# Substitutions in a minibinder against a Gemmatimonas protein

The target is a carboxypeptidase regulatory-like domain-containing protein from Gemmatimonas.

Target sequence: MSATDSSGGSQDYFARIRGTVTRADGASTARAGIGVSCTGSDDQPFGVTADADANGRFEVDLNIPPVFRPLEGPVFACRVLTPYNGLPLVEKTVVIPVGTGTRPVTEVALVIP

Starting binder sequence: SEEEAYKKFIEFIKKLAKKKGIEAEIELEKDKNGRFRLVSMFKAKSSKKAREFFILFFLLYKMYLN

Computed backbone of the complex, before any changes:
């Protein structure tokens, strides 16, 4: 399908995921990679990357194109994960609210065992 | 440069996606703090395959760019 239904929504869905990544051994998580993958009612994933700062804090702004259909709320189900070097993936699943004129914030904490 | 490293990574992922029959759209953006980020959409024959590819993509993200 080319352009016929490409304008199916009027604007993006906005959200922010904010949080921390820490290590159980106390080592630094500076610049740890953060991945976010979100799905809605059509089960089609949308993804964004981010990096943690020097204190292991991260913030991910999500501008989800309207072709991705949310769950009732409106919300998206998101997987928040860190593929930290040499360690198993650490993942949390969160349901996040989204807005079209606001940017709701969801807090997440990831701990690398 | 950092931007060139990200562009090379994007090309690597697109080639990997094509080999697996996955349609990849990856945009390089800067966040409000000037840090690079990748905005990604992977379309596959099933949503399970797309989700599995996101996991692989995220695993490779820091390994390739570090």
């Amino acid at each position: 399908m080319s352009a016929t239904d490409s304008s199916g929504g009027s604007q993006d869905y906005f959200a922010r995921i904010r949080g921390t990544v820490t290590r159980a051994d106390g080592a630094s998580t500076a610049r740890a990679g953060i991945g976010v993958s979100c799905t809605g009612s059509d089960d089609q994933p949308f993804g964004v990357t981010a990096d943690a700062d020097a204190n292991g804090r991260f913030e991910v702004d999500l501008n989800i194109p309207p072709v991705f259909r949310p769950l009732e709320g409106p919300v998206f189900a998101c997987r928040v994960l860190t593929p930290y070097n040499g360690l198993p993936l650490v993942e949390k699943t969160v349901v996040i609210p989204v807005g079209t004129g606001t940017r709701p914030v969801t807090e997440v904490a990831l701990v690398i065992p | 440069s950092e931007e060139e490293a990200y562009k090379k990574f994007i090309e690597f992922i697109k080639k990997l996606a094509k080999k697996k029959g996955i349609e990849a759209e990856i945009e390089l953006e800067k966040d409000k703090n000037g840090r690079f980020r990748l905005v990604s959409m992977f379309k596959a024959k099933s949503s399970k395959k797309a989700r599995e590819f996101f996991i692989l993509f995220f695993l490779l993200y820091k390994m390739y760019l570090n």

All structures and binding effects described here are predicted by computation, and none has been measured.

## The binder's second strand and second helix

Is changing the binder's Arg35 to Ser predicted to improve or weaken binding relative to the parent sequence, the best design so far? It is predicted to weaken it. Arg35, on the second strand, only grazes the target's Asp51 and Asp53, and serine makes no lasting contact. A positive charge near these acidic residues may help even without a firm salt bridge.

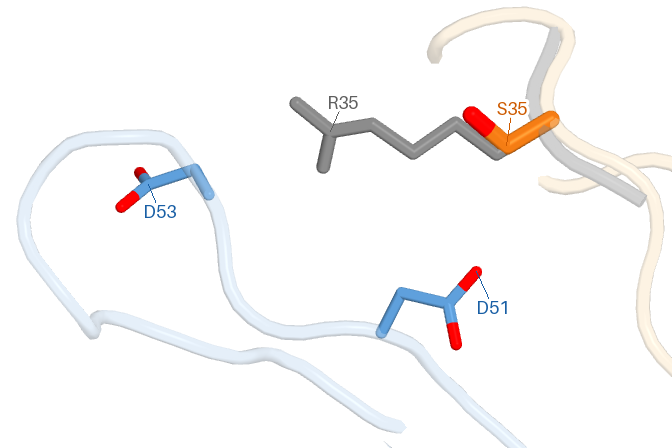
Arg35 to Ser near the target's Asp51 and Asp53, with the old side chain gray, the new one orange and target residues blue. In every panel, a dashed line is a polar contact in that particular model; a bond that most other predictions lack is treated as absent in the text.

Is the binder variant Arg51 to Gln likely to gain or lose affinity? Neither; predicted affinity holds about level. This helix position gives up a salt bridge with the target's Asp43, but glutamine hydrogen-bonds to the target's Ser37 and Arg79 and rests against Pro45. The exchange appears even, and the parent sequence keeps arginine.

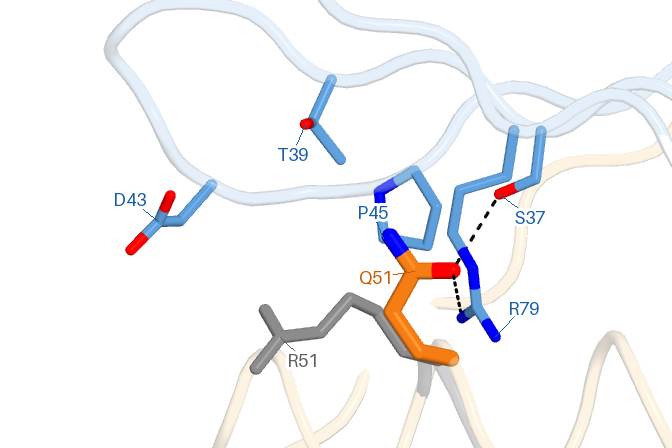
Arg51 to Gln among the target's Ser37, Asp43, Pro45 and Arg79.

What is Arg37 to His in the binder's strand likely to do to binding? It is expected to diminish it. Arginine lies against the target's Val48 and hydrogen-bonds to the backbone of Asp61, whereas histidine only skims Val48 and Thr49, probably for lack of reach. Contacts along the binder's helix also rearrange. Arg37 stays.

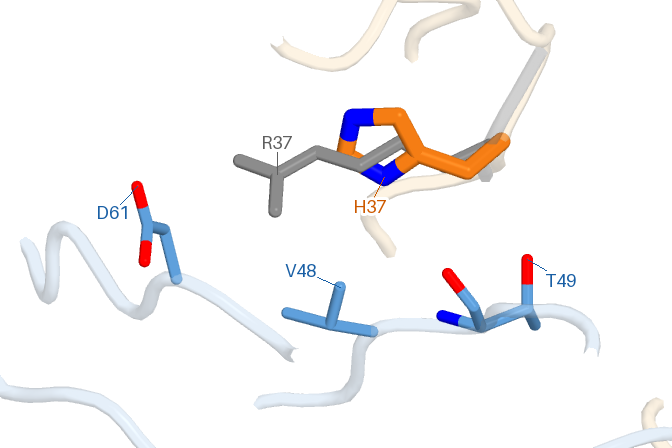
Arg37 to His beside the target's Val48, Thr49 and Asp61.

Does Ser47 to Trp in the binder's helix favour binding or disfavour it? It strongly disfavours it in the prediction. Serine sits against the target's Asp43 and hydrogen-bonds to it, while the variant cannot be placed on the target with confidence. Tryptophan may be too bulky beside this target loop, so serine remains.

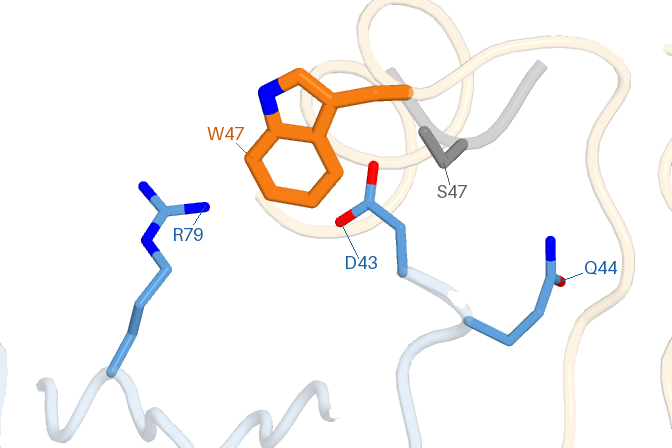
Ser47 to Trp, laid onto the earlier design's pose, near the target's Asp43, Gln44 and Arg79.

Is it true that changing the binder's Leu59 to Phe would impair recognition of the target? Yes, predicted recognition falls sharply. Leucine, on the helix, meets the target's Leu89, and phenylalanine meets Leu87 instead. A rigid ring may fit this hydrophobic patch poorly, though the switch of partners hardly explains so large a loss. Leu59 is kept.

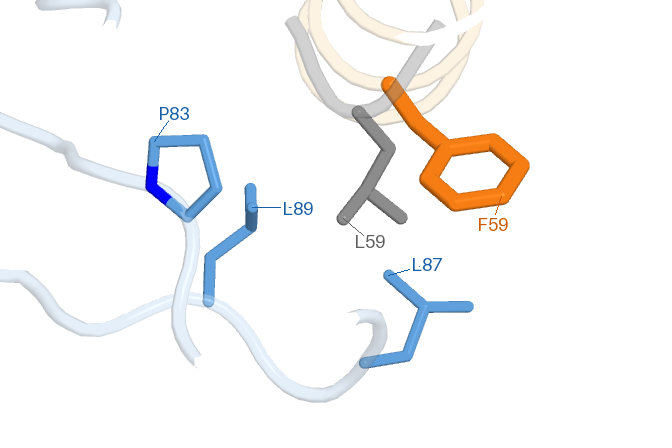
Leu59 to Phe beside the target's Pro83, Leu87 and Leu89.

## Around the target's Thr49 and Asp51

In the model, does the binder's Leu38 to Gln tighten or loosen the complex? It loosens it greatly. Leu38 pairs with the target's Thr49 through backbone hydrogen bonds, and with glutamine no reliable binding arrangement emerges. Since glutamine offers the same backbone groups, the leucine side chain probably helps hold the binder's strand in shape. The substitution is dropped.

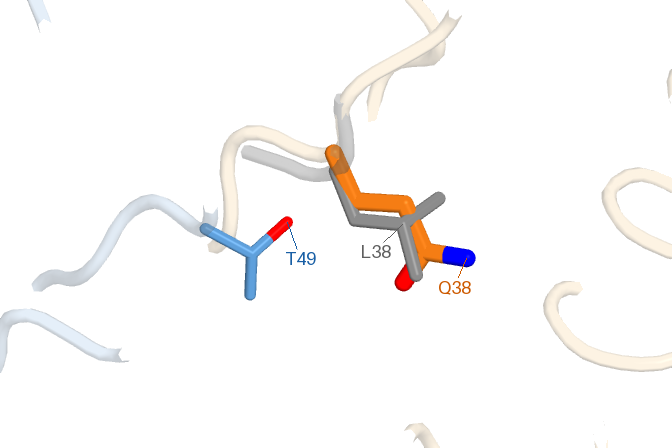
Leu38 to Gln next to the target's Thr49.

Is the binder variant combining Lys32 to Ala and Tyr61 to Lys an improvement or a regression? It is a large predicted regression. Lys32, in a loop, forms a salt bridge with the target's Glu59 while lying near the like-charged Arg16; alanine has no steady partner. Tyr61, on the helix, leans on the target's Thr49 and hydrogen-bonds to Asp51, whereas lysine forms a salt bridge with Asp51. The binder docks differently, and the loss cannot be assigned to either substitution. Neither is kept.

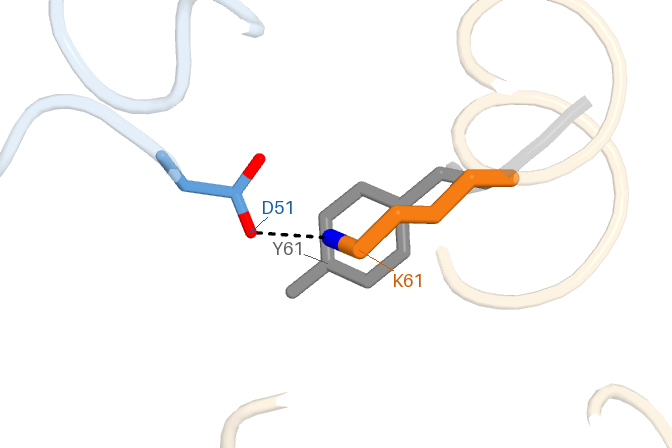
Tyr61 to Lys near the target's Asp51, with the old binder laid onto the new pose.

With Phe58 to Tyr and Tyr61 to Glu, is the binder likely to gain or lose affinity? It is predicted to lose a great deal. Phe58 covers the target's Gly35, Val36, Ser37, Thr49 and Leu81; tyrosine moves toward Ile34 and Pro83 and hydrogen-bonds to the backbone of Gly33. Glu61 touches and hydrogen-bonds to the target's Thr49 but loses the bond to Asp51, which may repel it. The binder shifts, giving up its hydrogen bond and salt bridge to the target's Asp43. Either substitution could be responsible, and the parent sequence stands.

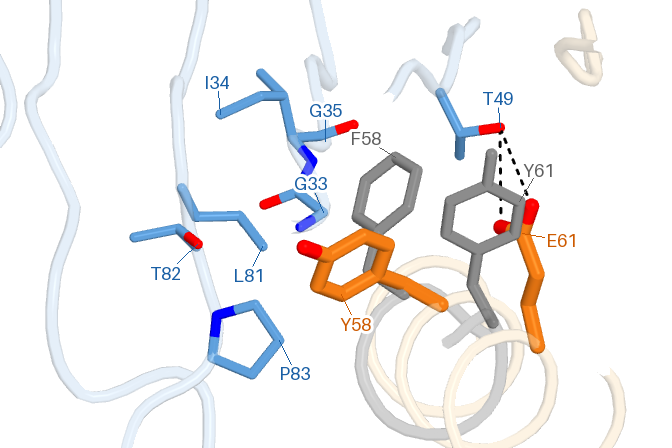
Phe58 to Tyr and Tyr61 to Glu against the target's Gly33, Gly35, Thr49, Leu81 and Pro83.

What are Leu38 to Gln and Tyr61 to Arg together likely to do to the binder's affinity? They are expected to diminish it severely. The binder adopts another pose, in which Gln38 hydrogen-bonds to the target's Thr49 without the backbone pairing, and Arg61 forms a salt bridge with the target's Asp51. Gln38 was already very damaging alone, so this shows only that arginine does not rescue it. Both are discarded.

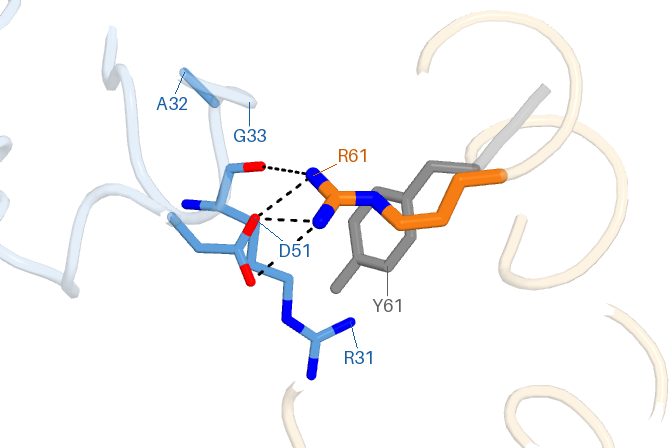
Tyr61 to Arg near the target's Arg31, Gly33 and Asp51, with the old binder laid onto the new pose.

## Along the target's Pro45 to Val48

Does the binder's Val39 to Pro favour binding or disfavour it? It heavily disfavours modelled binding. Valine rests on the target's Phe46, and the proline variant yields no dependable pose. Proline lacks a backbone NH and bends strands, so it probably distorts the segment that pairs with the target. Valine stays.

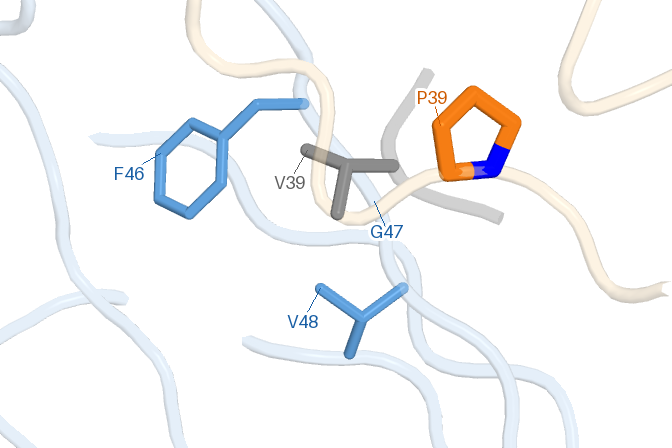
Val39 to Pro beside the target's Phe46, Gly47 and Val48.

Would Arg51 to Gln together with Phe54 to Trp in the binder's helix impair recognition? No, predicted recognition improves. Phe54 lies over the target's Ser37, Pro45, Phe46 and Gly47; tryptophan leaves Phe46 but extends to Gly35, Val36 and Leu81. Glycines have no side chain, leaving a shallow floor that plausibly suits a broad ring. Gln51 trades the salt bridge with the target's Asp43 for a bond to its backbone and touches Thr39 and Pro45. The binder's Phe42 also gains backbone pairing with the target's Pro45, although the binder's Ser47 loses its hydrogen bond.

Glutamine alone made little difference, which points to tryptophan as the main contributor, though the two may cooperate. This variant becomes the parent sequence.

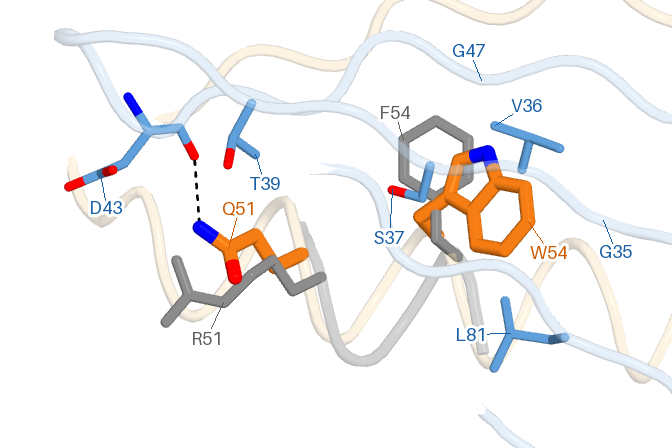
Phe54 to Trp and Arg51 to Gln over the target's Gly35, Ser37, Thr39, Asp43, Gly47 and Leu81.

In the model, does the binder's Ser40 to Ala tighten or loosen the complex? It tightens it. Either residue pairs through its backbone with the target's Gly47. With alanine, the binder's Trp54 also reaches the target's Val48, and the binder's Phe57 takes over from Phe58 against the target's Thr49. Removing a hydroxyl from a confined spot may let the helix settle more closely. Ala40 joins the parent sequence.

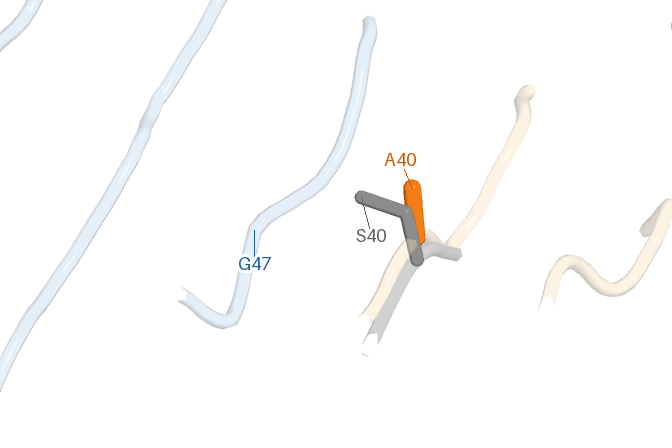
Ser40 to Ala opposite the target's Gly47.

Is the binder variant Ala40 to Gln an improvement or a regression? The prediction is a steep regression. Glutamine keeps the pairing with the target's Gly47, presses against it and adds a hydrogen bond to the backbone of Val48. However, the binder's Trp54 loses touch with those target residues, and the binder's Arg37 loses its bond to the target's Asp61. The longer side chain seems to take space that the tryptophan needs, so alanine remains.

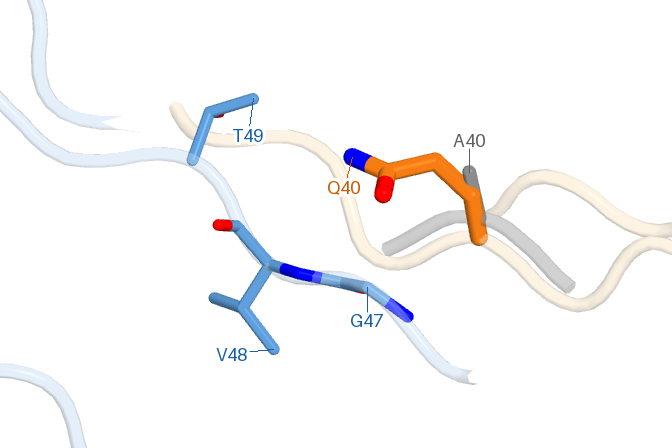
Ala40 to Gln beside the target's Gly47, Val48 and Thr49.

## The flanks of the interface

Is the binder variant Ile55 to Thr likely to gain or lose affinity? Probably neither, as the prediction is about level. Isoleucine, on the helix, lies against the target's Arg79 and Leu81, while threonine hydrogen-bonds to Arg79. The binder's Gln51 also switches its bonding from the target's Asp43 to Arg79. Polar contacts appear to offset the lost packing, and the parent sequence keeps isoleucine.

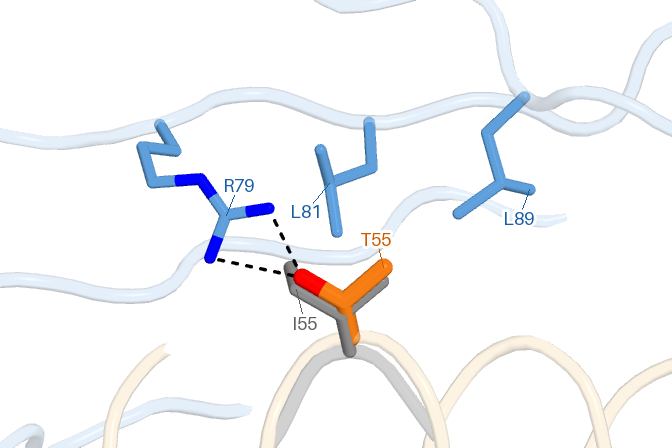
Ile55 to Thr near the target's Arg79, Leu81 and Leu89.

What are the binder's Arg37 to Phe and Phe57 to Trp likely to do to binding? They are predicted to diminish it. Phe37 only brushes the target's Thr49, losing arginine's contacts with Val48 and Asp61. Trp57, on the helix, rests on the target's Thr49 as phenylalanine did. The earlier histidine result makes the loss of arginine the likelier cause, but these substitutions are not separated here. Neither is carried forward.

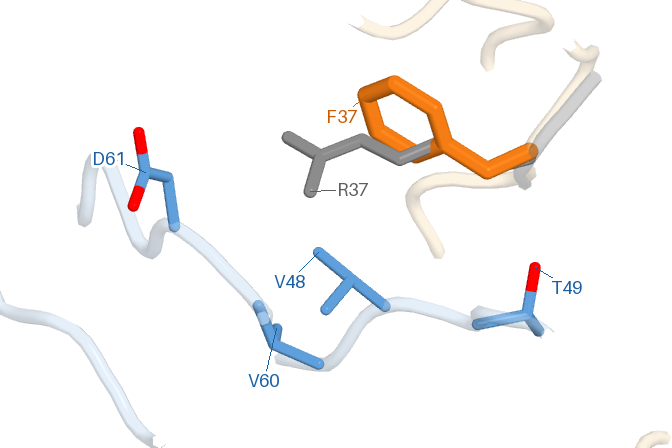
Arg37 to Phe near the target's Val48, Thr49, Val60 and Asp61.

Does the binder's Ser47 to Pro favour binding or disfavour it? Neither, it seems from the prediction. Serine now only leans on the target's Asp43, and proline touches Gln44 as well, although the binder's Arg37 and Val39 lose some contacts. Proline is compact and often tolerated near the start of a helix, which may explain the contrast with tryptophan. Serine is retained.

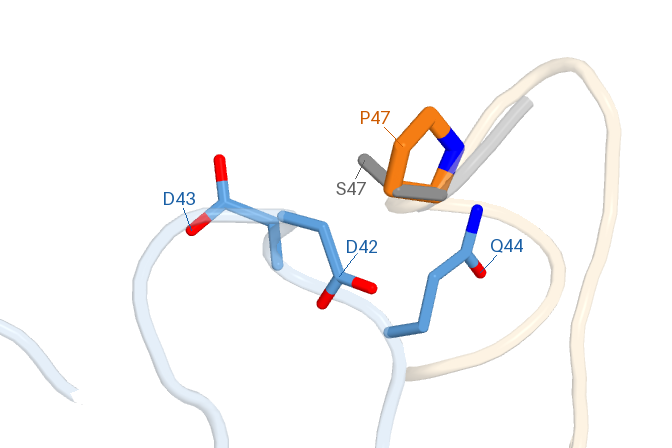
Ser47 to Pro beside the target's Asp42, Asp43 and Gln44.

Would the binder's Leu38 to Glu with Phe58 to Tyr impair recognition? Yes, severely, according to the model. Glu38 preserves the backbone bonds to the target's Thr49. Tyr58 keeps phenylalanine's contacts with the target's Ile34, Gly35, Leu81, Pro83 and Leu89 and adds hydrogen bonds to the backbone of Gly33 and Ile34. The binder's Arg37 loses its bond to the target's Asp61, but the contacts explain little of the drop. Burying a charge or a hydroxyl could be costly, and neither substitution is tested alone. Both are dropped.

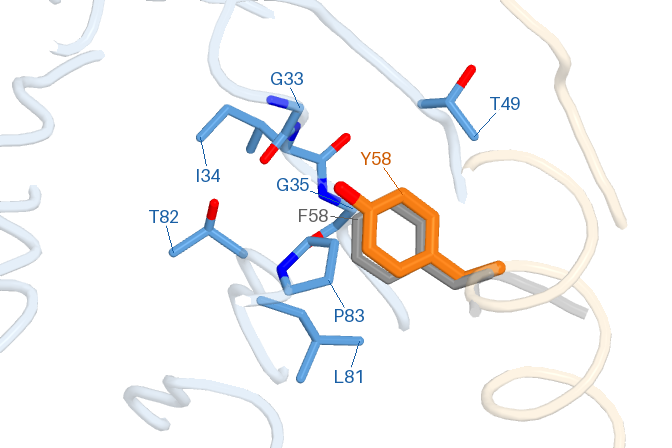
Phe58 to Tyr among the target's Gly33, Ile34, Gly35, Leu81 and Pro83.

## The interface as a whole

The best design carries Ser40 to Ala, Arg51 to Gln and Phe54 to Trp. It is predicted to bind far better than the starting binder, with a confidently modelled interface.

Final binder sequence: SEEEAYKKFIEFIKKLAKKKGIEAEIELEKDKNGRFRLVAMFKAKSSKKAQEFWILFFLLYKMYLN

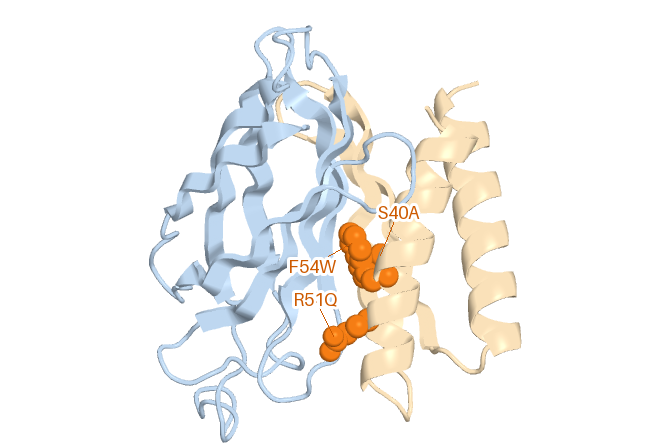
The final complex, with the target pale blue, the binder pale orange and the side chains that differ from the start as orange spheres.

The predictions favour a binder strand that pairs with the target's Pro45, Gly47 and Thr49. On that strand they favour hydrophobic Leu38 and Val39, a small nonpolar residue at position 40, and arginine at positions 35 and 37, near the target's acidic residues.

On the binder's helix, they favour a broad aromatic at position 54, over the target's Gly35 and Gly47, and leucine at position 59. Phe58 and Tyr61 are best retained, though they were changed only in combinations. Position 47 accepts compact serine or proline, position 51 arginine or glutamine, and position 55 isoleucine or threonine.

The predictions argue against proline at binder position 39, polar or charged residues at 38, bulk at 40 or 47, and phenylalanine at 59. They also caution against trusting an added hydrogen bond or salt bridge when it comes with displaced packing or an altered pose.